The surface that the binder covered, on a tail fiber assembly protein from Enterobacter, consisted of a short strand rich in aromatic residues and the helices on either side of it. The binder was a nanobody. Every structure and outcome described here was computed rather than measured, with effects judged by comparing predicted interfaces.

Target sequence: MDNTYFYSAETNAFYVSSLMSDYEQAGTLPDDISEISNEWYEYLISGQATGKVITPDENGKPVLSEPEPPTPQELRDVAEGKKAQLMREAGEEIAILQDAADLGISTEEEDTTLLALRSYRVLLSRVDVDAPVWPEKP

Starting nanobody: EVQLVESGGGLVQPGGSLRLSCTASGMIYRILIMGWYRQAPGNQRELAATISSDGTLRYADSVKGRFTISRDKNTVYLQMNSLKPEDTAVYYCHLNEKDPGRIPLPYWGQGTQVTVSS

This is the structural model for those sequences.
Amino acid sequence: MDNTYFYSAETNAFYVSSLMSDYEQAGTLPDDISEISNEWYEYLISGQATGKVITPDENGKPVLSEPEPPTPQELRDVAEGKKAQLMREAGEEIAILQDAADLGISTEEEDTTLLALRSYRVLLSRVDVDAPVWPEKP
Amino acid sequence: EVQLVESGGGLVQPGGSLRLSCTASGMIYRILIMGWYRQAPGNQRELAATISSDGTLRYADSVKGRFTISRDKNTVYLQMNSLKPEDTAVYYCHLNEKDPGRIPLPYWGQGTQVTVSS
Repeated sequence: MDNTYFYSAETNAFYVSSLMSDYEQAGTLPDDISEISNEWYEYLISGQATGKVITPDENGKPVLSEPEPPTPQELRDVAEGKKAQLMREAGEEIAILQDAADLGISTEEEDTTLLALRSYRVLLSRVDVDAPVWPEKP
Repeated sequence: EVQLVESGGGLVQPGGSLRLSCTASGMIYRILIMGWYRQAPGNQRELAATISSDGTLRYADSVKGRFTISRDKNTVYLQMNSLKPEDTAVYYCHLNEKDPGRIPLPYWGQGTQVTVSS
């Protein structure tokens, strides 16, 4: 079944002919829709898949553009999450290797990994989330 | 497949209260909007209340001040206070899911009956 595609700059979304009655019944259809070709729709979606974003131009038509860079706060939030996750993962690995060492059943390779992970975790604890430099995981 | 399960309907006297809930499951993508719509016998289905993923609320004029919509993850609630006989209807849960092609995908529940009668 071929669909006809419509775009709304207000919602930055596409609407399809096969769902039009639902959009109208639910009151979710914007007032500013206009038809676009199937080729243009496919071009836009293909570009989105490569990391570009779809935004309206000055006339309200959908075009591809580069994504906006994250804000400093968004970057800080991402770094905080990454630091917390890496610290937790390292701690879990260290705990197992430390148990093996404590029980006297660790291999030489496990002892070496334990020391490397402990050093890594210390470096992680010192990462500045406002200017992160990530240590390399052993 | 997306499924919407409504509950909380029933018979209540005028002035009474009911709380509807609808739990969505089977979503592949993020929910853009959830809401409640109602249909009285002989009428078209109409919006009662919606809640968008950004927290924006929308109410029909006929229910403002009496109904409150809220959402907790995949469950949407409709608190209905000061019910009137005119509120008698089948209440349907609705959601739009975000498709990677940026097309809102609609889903409807089977409905729950609300009857306001003395």

Residues are numbered sequentially along each chain, not by an antibody scheme. Initially, the nanobody's CDR3 loop lay along target strand N12 to V16, while framework residues Y37 and W108 met the target helix carrying D22 and A26. Each nanobody mutant was built from, and compared with, the reference, meaning the best design up to that point.

The first mutant combined R102->G and P106->V, both in CDR3. R102 had hydrogen-bonded to the backbone of target N12 and F14 and rested against F14 and Q48, while P106 had touched target L19 and D22. Following these substitutions, the complex was predicted to be far less stable. No reliable pose emerged, so the loss could not be traced to particular contacts.

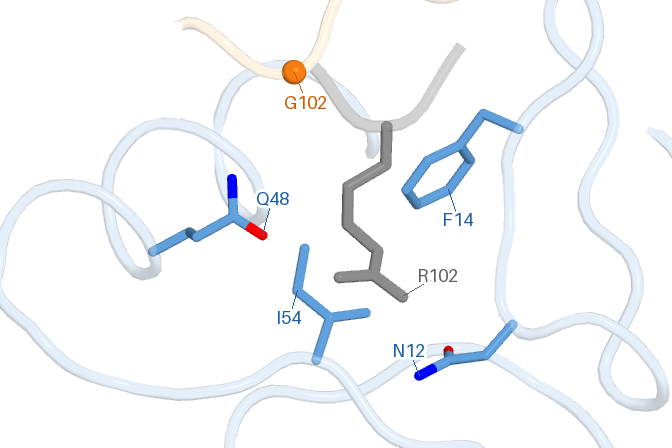
R102->G, overlaid on the reference pose near target N12, F14, Q48 and I54, with the old side chain gray, the new residue orange and the target blue. Each close-up shows one of several predicted models, with close polar atoms joined by dashes; the text goes by what most predictions agree on, which may be fewer bonds.

R102->E reversed the charge beside target F14 and Q48, and came with L105->G, at a CDR3 leucine that had only grazed target L19. Against the target, this form performed far worse than the reference in the prediction. It could not be placed with confidence. Either the acid or a looser loop may have been responsible.

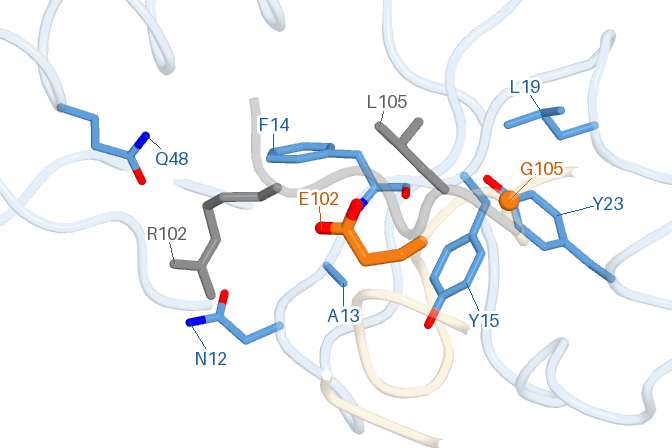
R102->E and L105->G, overlaid on the reference pose near target N12, F14, L19 and Q48.

R102->M alone replaced the same arginine with a flexible, uncharged side chain. Its computed effect on binding was highly favorable, and the mutant became the reference. M102 kept the backbone bond to target F14 and packed against N12, F14 and I54. Binder H94 and K98 also gained hydrogen bonds, to target D22 and the N12 backbone respectively. Methionine probably suited the nonpolar patch of F14 and I54 better than a charged group did.

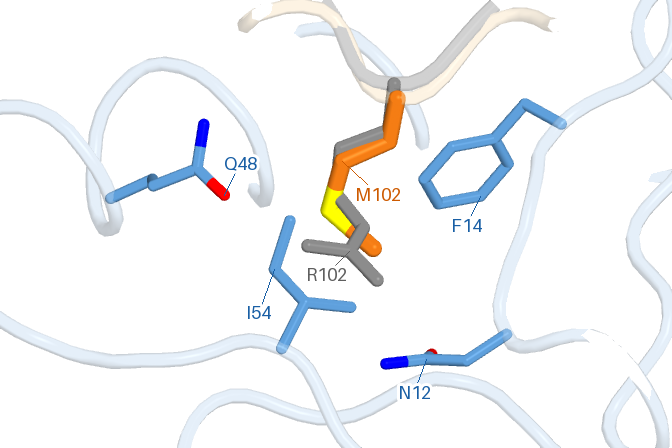
R102->M beside target N12, F14, Q48 and I54.

N96->T and I103->V changed two CDR3 residues. N96 had hydrogen-bonded to target T28, and I103 had lain against target F14 and V16. With this pair, the modelled interaction was reinforced, and both were carried forward. T96 made no steady contact, V103 touched only V16, and binder I33, R58 and H94 lost interactions. The contacts therefore did not explain the gain.

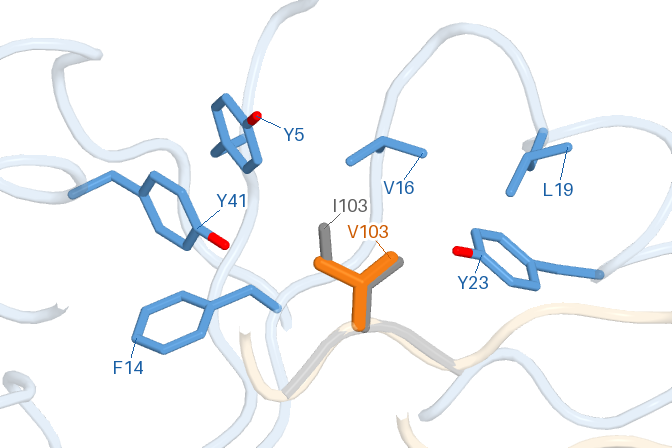
I103->V among target Y5, F14, V16 and Y41.

G101->I was paired with P104->S, again in CDR3. Their backbones had bonded to target Y41 and Y23 respectively, and the proline had rested on target A13 and Y15. Bearing these substitutions, the nanobody was expected to bind less strongly. I101 reached target I45, and S104 gained a backbone bond to F14 but lost A13. Serine's smaller nonpolar surface may have outweighed the additions.

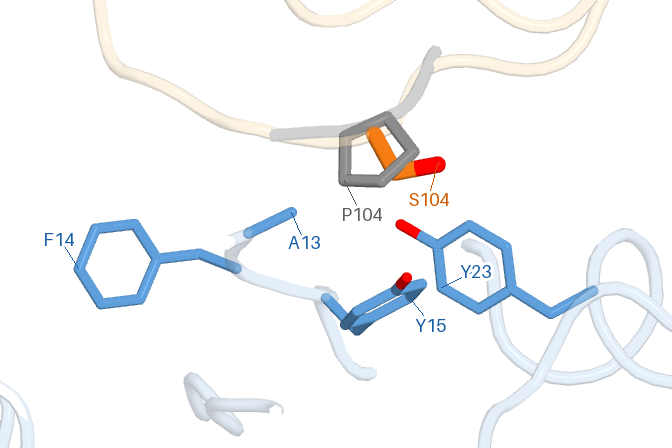
P104->S beside target A13, F14, Y15 and Y23.

R58->Q altered a CDR2 residue that now only brushed target G27, while G101->A added a methyl group at the glycine bonded to target Y41. Together they made predicted binding weaker. Q58 had no lasting contact, and A101 lost the Y41 bond, a possible cause that could not be separated from the CDR2 change.

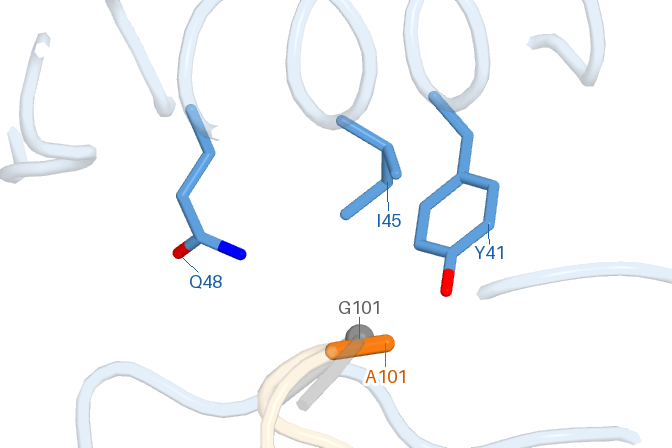
G101->A beside target Y41, I45 and Q48.

H94->S, at a CDR3 residue lightly touching target A26, accompanied M102->Y, at the methionine lying on target N12, F14 and I54. Following these changes, the modelled complex was less stable. Y102 kept those contacts and added hydrogen bonds to target Q48 and the I54 backbone, but S94 made no steady contact and binder P106 lost its packing with target L19. The rigid ring may have shifted the loop, or the histidine may have been missed.

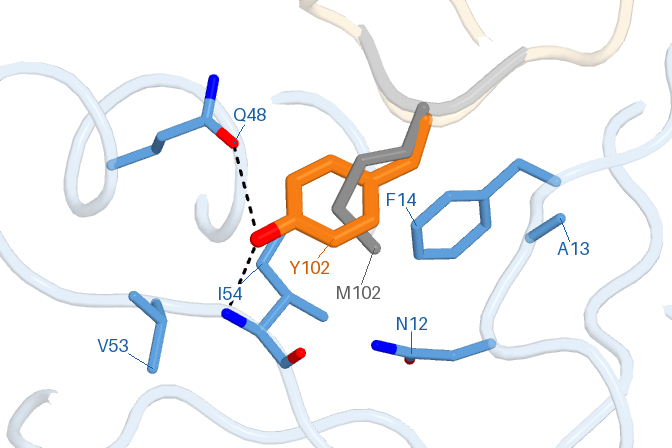
M102->Y among target N12, F14, Q48 and I54.

M102->R, alone, returned arginine to the position facing target F14 and I54. This form was predicted to perform far worse than the reference. It had no dependable pose, although the starting design had had one with the same arginine. Single substitutions in both directions thus favored methionine, probably for its nonpolar character.

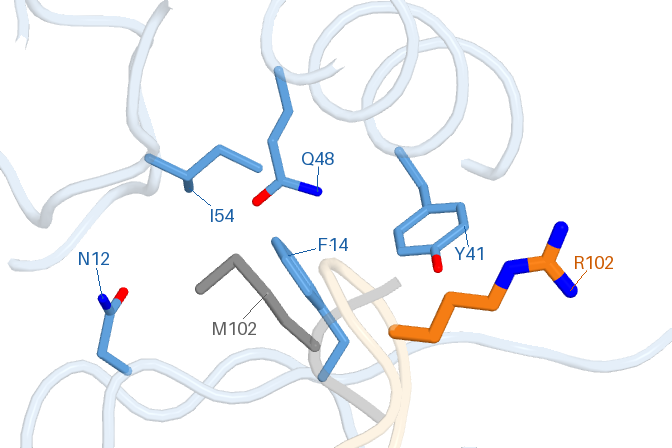
M102->R, overlaid on the reference pose near target N12, F14, Q48 and I54.

P100->S and V103->L replaced a CDR3 proline whose backbone bonded to target Q48 and the valine resting on target V16. The computed verdict on binding was strongly unfavorable. S100 retained its bond, whereas L103 left V16 for target Y5, F14 and Y15. Leucine may have fitted poorly despite touching more residues, or the loop may have needed proline's stiffness.

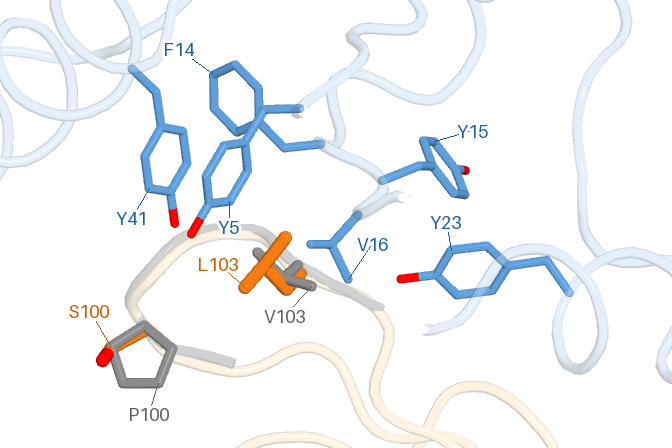
V103->L and P100->S with target Y5, F14, Y15 and V16.

G101->D, at the glycine bonded to target Y41, was combined with L105->F, at the leucine skimming target L19. Owing to these substitutions, the predicted interaction was severely undermined. D101 kept the bond and touched target I45, and F105 settled against L19, so the contacts alone gave no reason. Repulsion between the aspartate and nearby target E42 was one possibility.

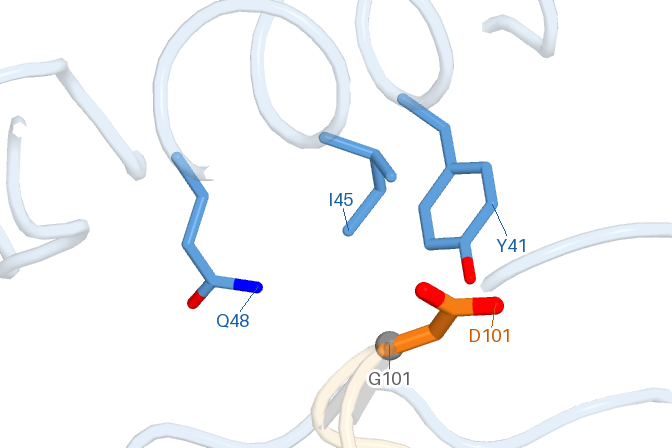
G101->D beside target Y41, I45 and Q48.

K98->A and P106->R came next. In CDR3, K98 had bonded to the target N12 backbone and touched A13, while P106 had covered target L19 and D22. Bearing both, the nanobody was predicted to bind far less strongly. No trustworthy pose was found, perhaps because two separate supports of the loop had been removed at once.

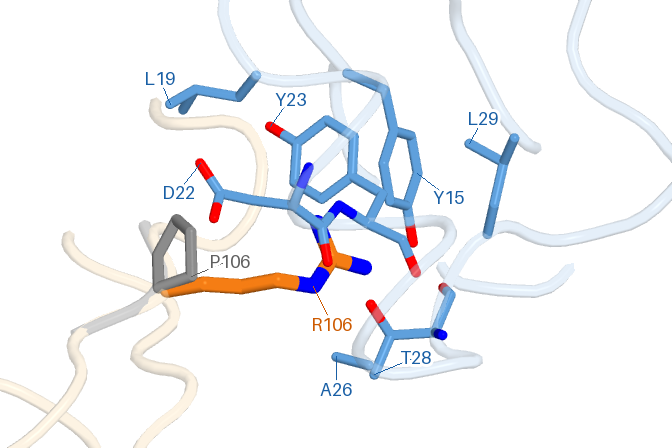
P106->R, overlaid on the reference pose near target L19, D22 and Y23.

G101->L and V103->I enlarged the residues that met target Y41 and V16 respectively. The pair made computed binding weaker. L101 added contact with target I45, and I103 regained F14. These contacts did not account for the decline, but it agreed with the earlier gain by a mutant carrying V103.

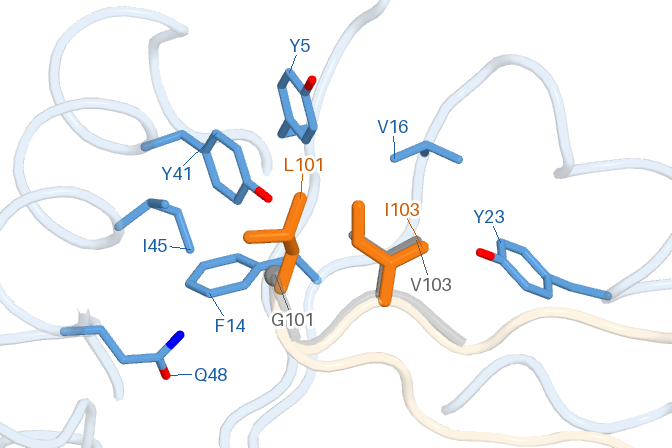
V103->I and G101->L with target F14, V16, Y41 and I45.

I33->W enlarged a CDR1 residue at the edge of target T28, while V103->G removed the side chain on target V16. Following these substitutions, the predicted complex was much less stable. Its geometry was uncertain. Lost packing and added flexibility at 103, or crowding by tryptophan, could have been the cause.

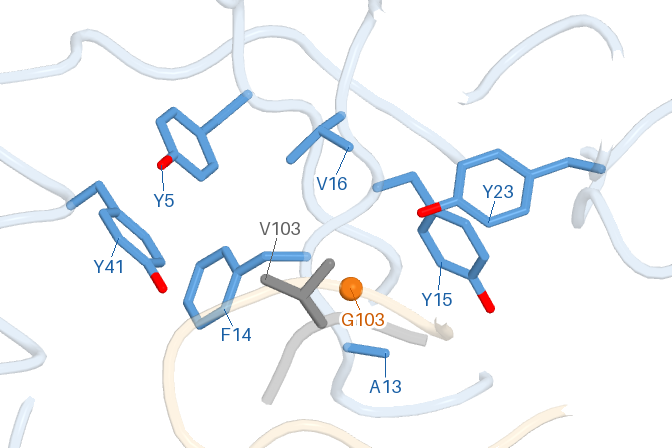
V103->G, overlaid on the reference pose near target F14, Y15 and V16.

P106->S, alone, exchanged the proline on target L19 and D22 for a small polar residue. In the model, this form fared far worse than the reference. No convincing pose remained. Here the loss belonged to one position, suggesting that the proline ring supplied important packing, backbone restraint or both.

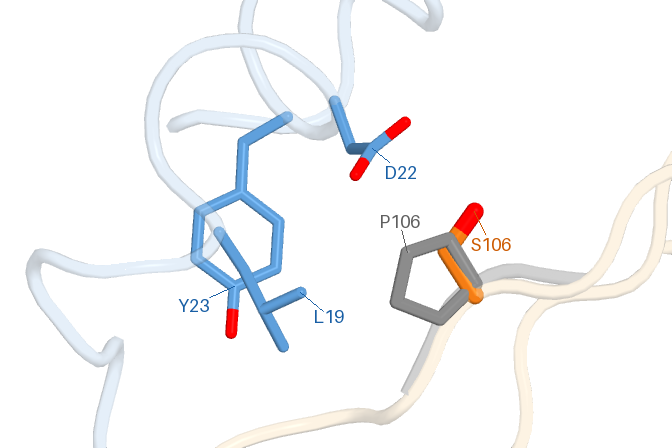
P106->S, overlaid on the reference pose near target L19, D22 and Y23.

G101->Y and M102->F put aromatic rings in place of the glycine bonded to target Y41 and the methionine on target F14 and I54. The predicted effect on binding was very unfavorable. The nanobody could not be positioned reliably, possibly because adjacent rigid rings were too bulky for the site.

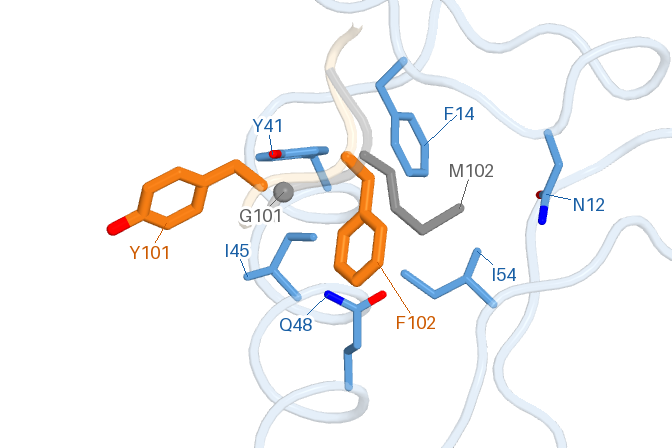
M102->F and G101->Y, overlaid on the reference pose near target F14, Y41, I45 and I54.

P100->L and G101->A changed the residues whose backbones bonded to target Q48 and Y41. With these substitutions, the modelled interaction was undermined. Both bonds survived, so the cost may have lain in loop shape, since proline restricts the backbone and glycine permits turns that other residues resist.

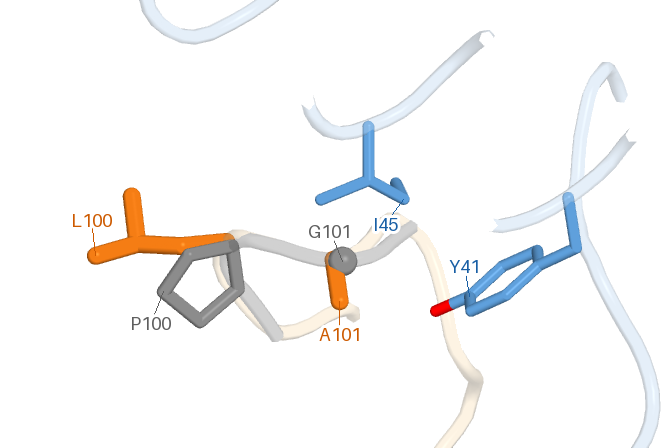
G101->A and P100->L with target Y41 and I45.

G101->R and P104->V replaced the glycine bonded to target Y41 and the proline that met target A13, Y15 and Y23. Bearing this pair, the nanobody was predicted to bind more strongly, and it became the reference. R101 kept the Y41 bond, lay along target I45 and formed a salt bridge with E42. V104 packed against target Y15 and Y23, with backbone bonds to F14 and Y23. Binder R45 gained a hydrogen bond to target Q25, and binder P106 reached Y23. Weaker mutants had also gained the I45 contact or the F14 bond, so the salt bridge and valine's packing were likelier explanations, though neither substitution was tested alone.

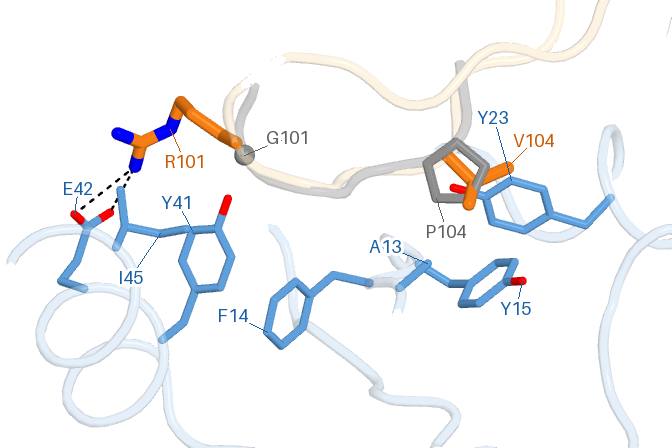
P104->V and G101->R with target F14, Y15, Y23, E42 and I45.

I33->Y placed a ring at the CDR1 position that scarcely reached target T28. It made predicted binding essentially no different, and the reference was retained. Y33 packed against T28 while binder P106 lost its contact with target L19, changes that may have offset each other.

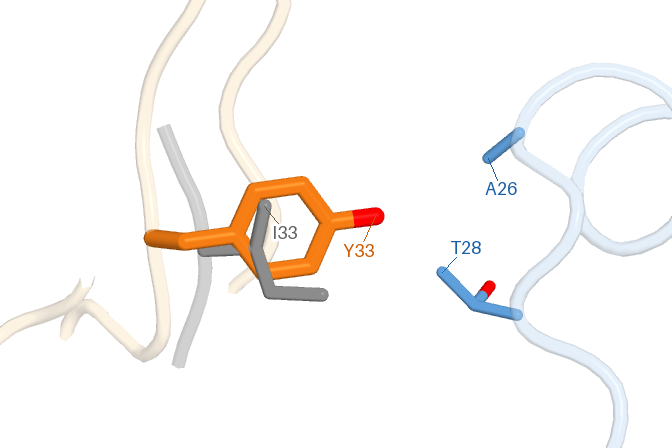
I33->Y beside target A26 and T28.

The best design therefore carried N96->T, G101->R, R102->M, I103->V and P104->V. Its interface was modelled with confidence, and it was predicted to bind far better than the starting nanobody.

Final sequence: EVQLVESGGGLVQPGGSLRLSCTASGMIYRILIMGWYRQAPGNQRELAATISSDGTLRYADSVKGRFTISRDKNTVYLQMNSLKPEDTAVYYCHLTEKDPRMVVLPYWGQGTQVTVSS

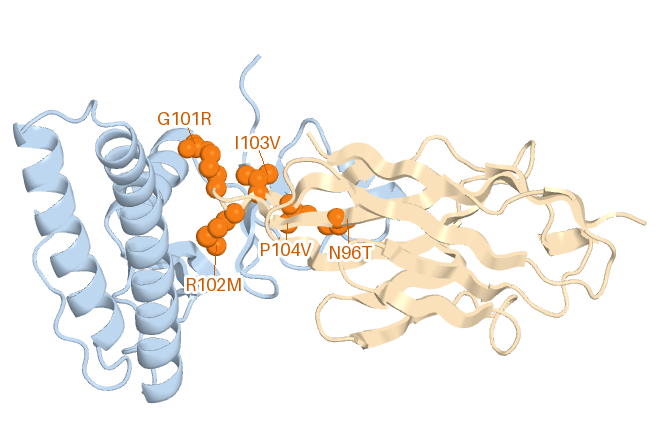
The final complex, with the target pale blue, the binder pale orange and the side chains that differ from the start as orange spheres.

Overall, the predictions favored a CDR3 that paired its backbone with target F14 and covered the surrounding surface with nonpolar side chains of moderate size. The clearest preferences were for methionine at binder position 102, against target F14 and I54, and proline at 106, against target L19, D22 and Y23. Paired substitutions also supported valine at 103 on target V16, valine at 104 on target Y15 and Y23, and arginine at 101 opposite target E42. Binder K98 and P100 added hydrogen bonds, while framework Y37, R45 and W108 held the target helix from D22 to A26.

The predictions disfavored arginine at 102 and serine at 106. Less certainly, because these came in pairs, they also disfavored new glycines in CDR3, acidic or aromatic residues at 101 and 102, larger side chains at 103 and replacement of P100. Additional contacts alone were a poor guide to predicted binding.